# Fitting a Minibinder to a DUF3168 Protein

This site asks a binder to cover a hydrophobic patch while accommodating the charged side chains and exposed backbone around it. Burying nonpolar surface is generally favorable, but polar groups that lose their water need new partners. The target is a DUF3168 domain-containing protein from Aurantimonadaceae, and the binder is a helical design of 78 residues.

Target sequence: MIVTEIEARLVERCHARFAIIGDAIGLAAVRDRPKASPAAYVVPIREVSGDNSRMTGVQQRTEIDVGVVIIVDNLSDALGAAAGQDLEVLKTAVRAALIGWQPASADDVITHVSGELTNAKGGTVWWEEQFAAAYYQEDS

Starting binder: SVAADFQEAMRRLEALRRVLEQRGISADDVSRNIELAHRRYAAMKTEDARRGLVAYMRQMLEILLRSNGVSAEAVDAQ

All structures and binding effects here are computed from modelled complexes, and none is measured. Each variant makes one swap in the running best, initially the starting binder, and is compared with it.

## The central patch and its borders

Problem: Binder Leu36, in helix 2, only grazes target Glu7 and Asp23. What does L36M do?

Solution: The predicted effect is strongly negative. No reliable bound arrangement emerges, so contacts cannot explain the result. Leucine's branched shape may matter more than its light contact suggests.

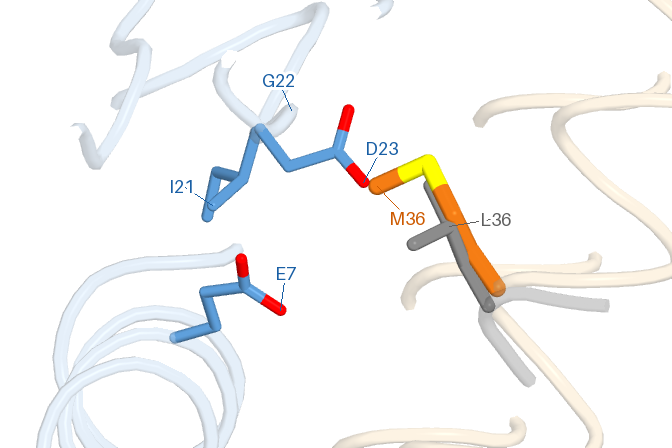
L36M near target Glu7, Ile21, Gly22 and Asp23, with the old side chain gray, the new one orange and target residues blue. These views use one predicted model apiece and draw its polar contacts as dashes; the discussion ignores those that don't recur across predictions.

Problem: Binder Tyr56, in helix 3, lies against target Val11, His15, Ile20 and Ile21 and hydrogen-bonds to the Ile21 backbone. How does Y56W fare?

Solution: This swap has a large negative predicted effect, and the binder cannot be placed with confidence. Tryptophan is bulkier and lacks the hydroxyl, so it probably cannot reproduce tyrosine's fit.

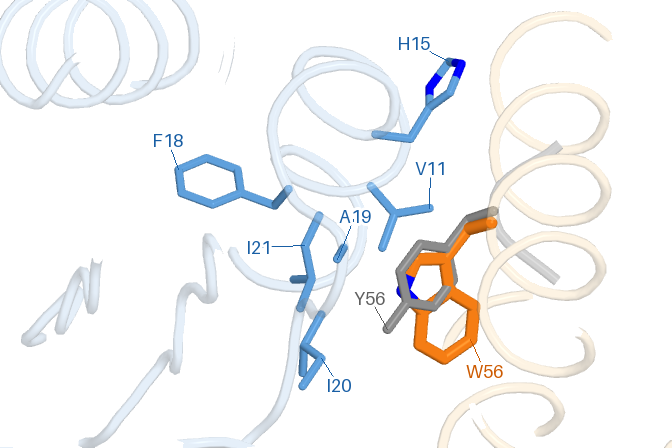
Y56W among target Val11, His15, Ile20 and Ile21.

Problem: Binder Ala49, in helix 3, rests against target Glu12. What follows from A49M?

Solution: The prediction is sharply negative. Methionine still meets Glu12, while binder Gln59 loses touch with target Leu79. The longer side chain may shift the helix, though the contacts leave the cause unclear.

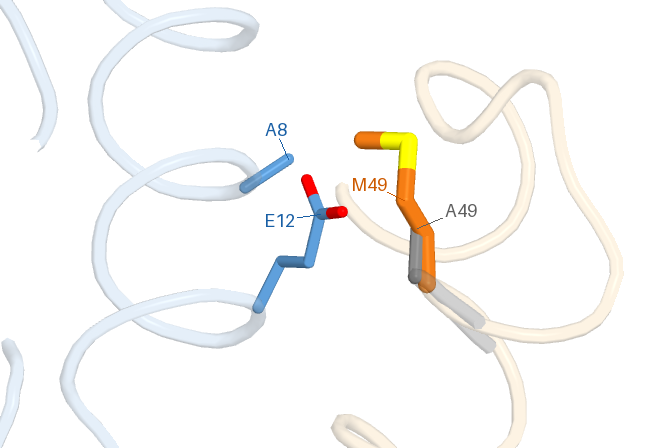
A49M beside target Ala8 and Glu12.

Problem: Y56H changes the binder ring that spans target Val11, His15, Ile20 and Ile21 and bonds to the Ile21 backbone. What is the effect?

Solution: It is predicted to be strongly negative. Histidine keeps Ile20 and Ile21 but gives up Val11, His15 and the hydrogen bond, and binder Gln59 leaves target Leu79. A smaller, more polar ring seems to cover this patch poorly.

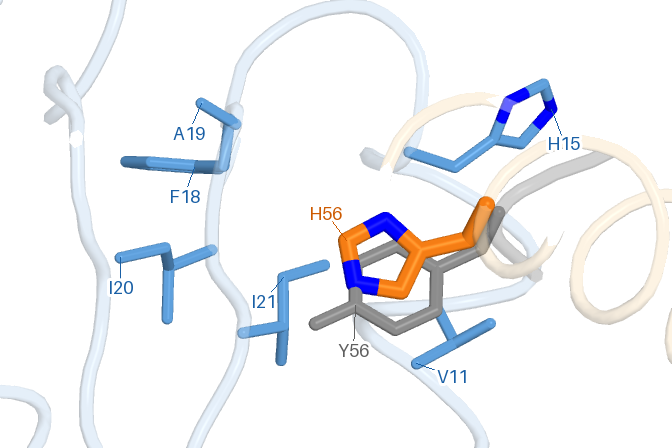
Y56H with target Val11, His15, Ile20 and Ile21.

## A binder loop and the flanks of the target strand

Problem: The binder's own Ile25 sits in a loop, without lasting target contact. How does I25M compare?

Solution: The predicted effect is positive, and I25M is carried forward. Methionine makes no steady contact either. Elsewhere, binder Gln59 gains a hydrogen bond to the target Ala19 backbone and leaves target Leu79, while binder Asp29 stops packing against target Lys35. Any benefit is presumably indirect.

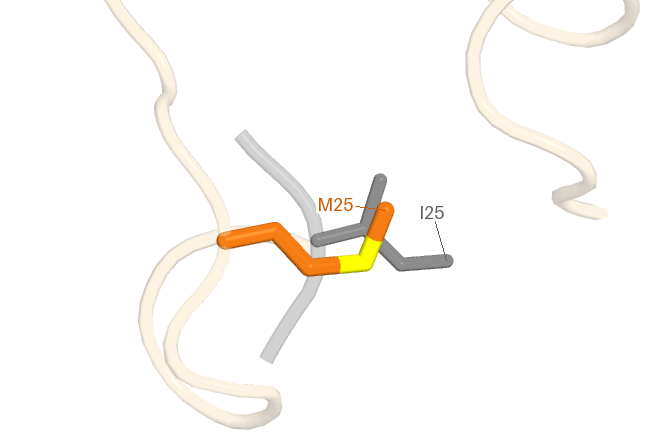
I25M in the binder, with no target residue near enough to draw.

Problem: Binder Ile63, in helix 3, contacts target Ala19 and Ala36. What happens with I63W?

Solution: A large negative effect is predicted. Tryptophan retains Ala36 but trades Ala19 for target Lys35, suggesting that the ring is too big for the space isoleucine fills.

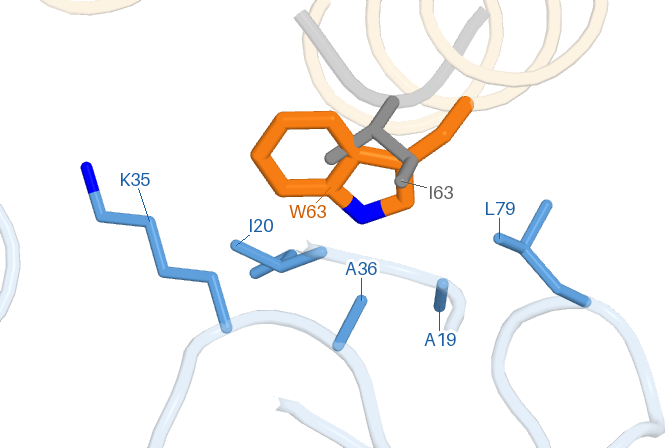
I63W near target Ala19, Lys35 and Ala36.

Problem: Binder Arg32, in helix 2, forms a salt bridge with target Asp23 and leans on target Ile25. What does R32W bring?

Solution: The computed effect is heavily negative, with no dependable model of the complex. Tryptophan cannot pair with aspartate's charge, which is a plausible cause, although its bulk could also interfere.

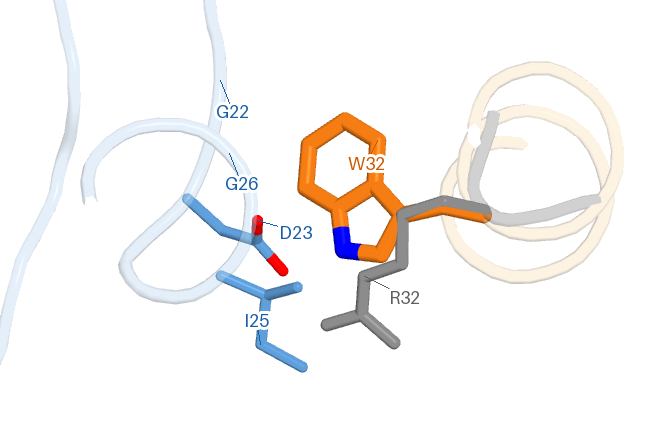
R32W laid onto the earlier design's pose, near target Asp23 and Ile25.

Problem: Binder Met60, in helix 3, touches target Ile20. How does M60Q turn out?

Solution: The prediction is positive, so M60Q joins I25M in the running best. Glutamine exchanges the Ile20 contact for a hydrogen bond to the target Ala19 backbone. With similar reach and an amide tip, it likely satisfies a polar group that methionine leaves unpaired.

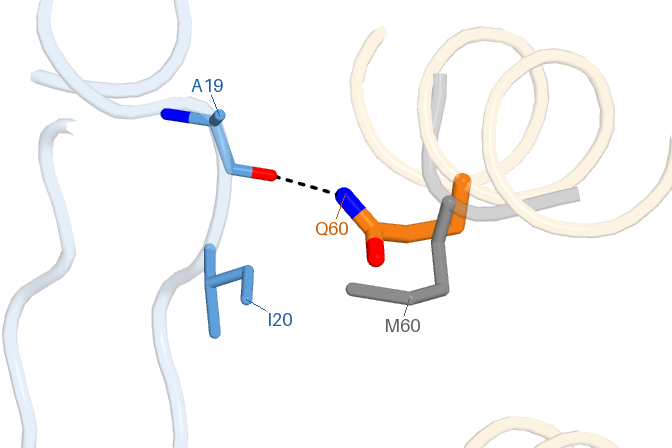
M60Q beside target Ala19 and Ile20.

## Along the target helix

Problem: In the running best, binder Arg39 of helix 2 forms salt bridges with target Glu7 and Asp23. What comes of R39S?

Solution: The predicted effect is negative. Serine merely brushes target Thr4, and the salt bridges disappear. This acidic area appears to favor a long, positively charged partner.

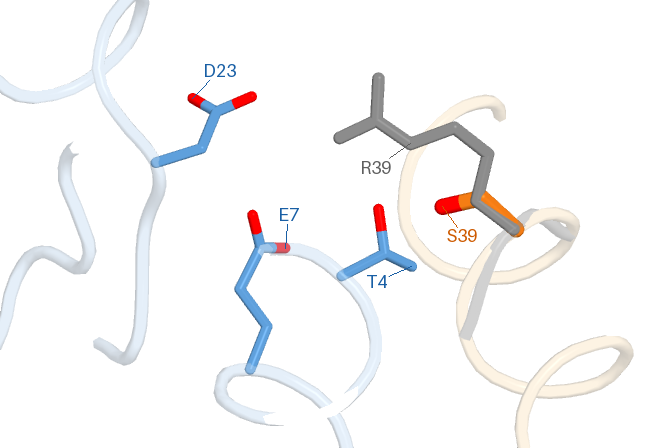
R39S with target Thr4, Glu7 and Asp23.

Problem: Binder Asp48, in helix 3, scarcely reaches target Glu12. What does D48E do?

Solution: The predicted effect is about neutral, and Asp48 stays. Glutamate places its negative charge close to that of Glu12, but surrounding water may soften the repulsion.

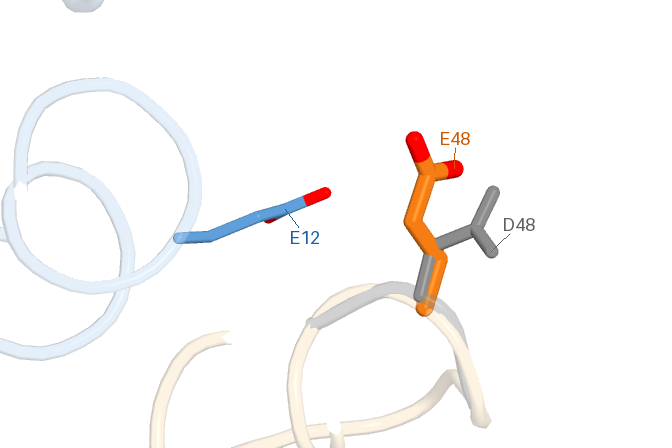
D48E opposite target Glu12.

Problem: Binder Ala43, in helix 2, makes glancing contact with target Thr4 and Ala8. How does A43V fare?

Solution: A positive effect is predicted, and A43V enters the running best. Valine settles against target Thr4 and Glu5, its extra methyl groups probably filling a gap between the helices.

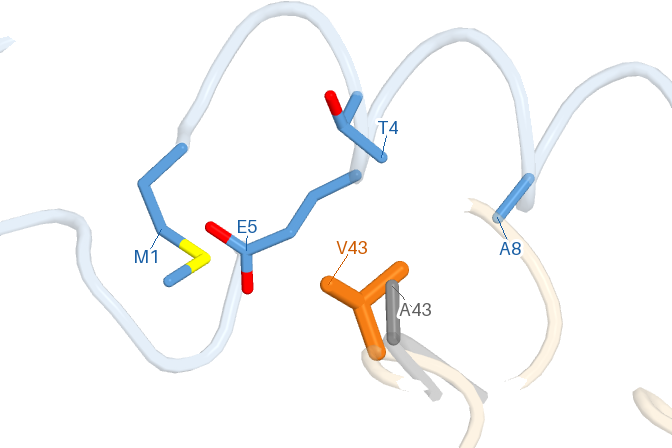
A43V near target Met1, Thr4, Glu5 and Ala8.

## The hydrophobic center and surrounding loops

Problem: Binder Tyr56 now contacts target Val11, His15 and Ile21, still bonding to the Ile21 backbone. What is the result of Y56I?

Solution: The modelled effect is negative. Isoleucine keeps those packing partners but lacks the hydrogen bond. Packing also lapses between binder Asp29 and target Lys35, and between binder Val43 and target Glu5. Nonpolar contact alone apparently does not replace tyrosine.

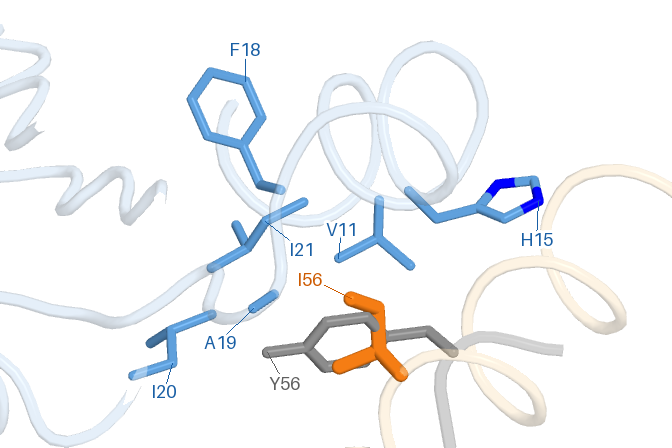
Y56I among target Val11, His15 and Ile21.

Problem: Y56L puts leucine in place of the same binder tyrosine, with its backbone bond and its contacts to target Val11, His15 and Ile21. How does it compare?

Solution: Its predicted effect is negative. Leucine holds Val11 and Ile21 but loses His15 and the bond. Binder Gln59 gains packing against target Ala19, while binder Asp29 loses its packing against target Lys35. Together, the swaps here suggest that both tyrosine's shape and its hydroxyl matter.

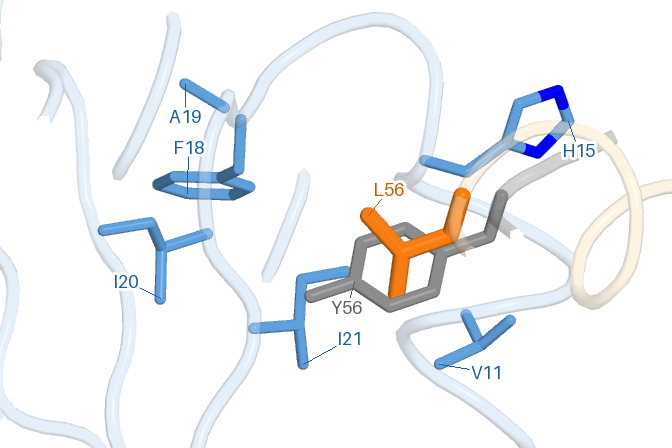
Y56L with target Val11, His15 and Ile21.

Problem: Binder Arg66, in helix 3, lies against target Leu79. What follows from R66K?

Solution: The prediction is essentially unchanged, so Arg66 remains. Lysine has no persistent target contact, which implies that touching Leu79 contributes little.

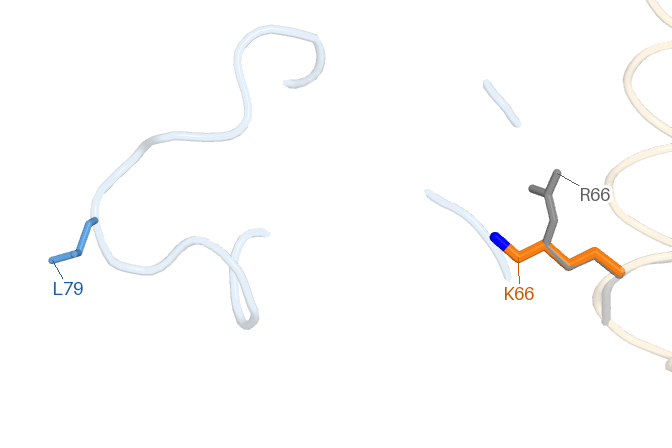
R66K near target Leu79.

Problem: Binder Leu53, in helix 3, presses against target Val11. What happens with L53K?

Solution: The effect is predicted to be strongly negative. Lysine still reaches Val11, but binder Asp29, Leu36 and Arg40 lose their packing against target Lys35, Asp23 and Val11, respectively. Partly burying a charge is likely costly and may unsettle the wider interface.

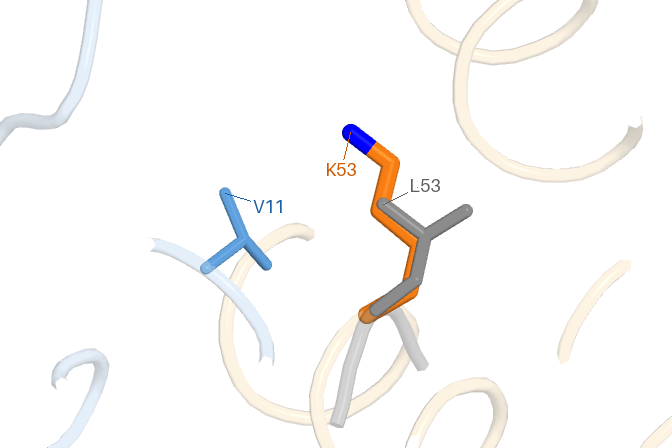
L53K beside target Val11.

Problem: Binder Leu36 now sits against target Asp23. What does L36H do?

Solution: A negative effect is predicted. Histidine hydrogen-bonds to Asp23, but binder Arg32 loses its salt bridge to that residue and its contact with target Ile25. The new bond seems a poor trade, and since methionine also fares badly, leucine's particular shape may suit this spot.

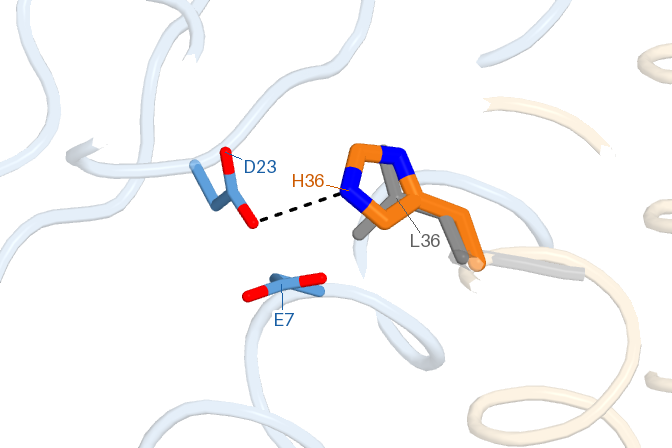
L36H near target Glu7 and Asp23.

## The whole interface

The overall best design combines I25M, M60Q and A43V, with a large positive predicted effect relative to the start.

Final binder: SVAADFQEAMRRLEALRRVLEQRGMSADDVSRNIELAHRRYAVMKTEDARRGLVAYMRQQLEILLRSNGVSAEAVDAQ

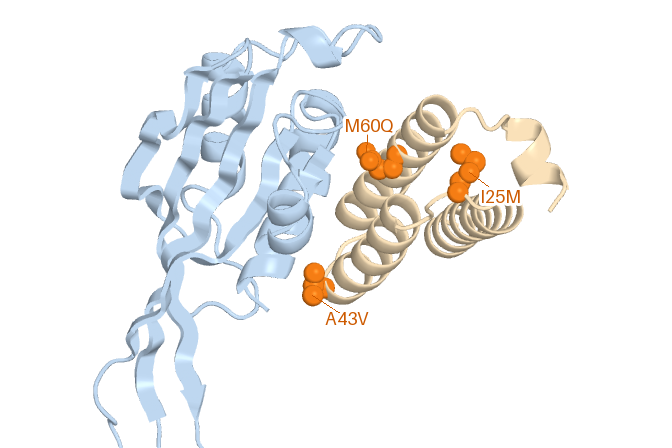
The final complex, with the target pale blue, the binder pale orange and side chains that differ from the start as orange spheres.

The predictions favor a binder with Tyr56 at the center, covering target Val11, His15 and Ile21 while bonding to the Ile21 backbone, and with nonpolar Leu53 alongside. Opposite target Glu7 and Asp23, they favor arginine at binder positions 32 and 39, with leucine at 36. Binder Arg40 also pairs with target Glu7, though no swap tests it.

Around this core, the preferred binder residues are a hydrogen-bonding glutamine at 60, compact branched side chains at 43 and 63, and, for unclear reasons, methionine at 25. Binder positions 48 and 66 tolerate the charge-preserving swaps tried. The predictions argue against much bulkier side chains at 49 or 63, a charge at 53, and swaps that sacrifice the arginine salt bridges or the central tyrosine.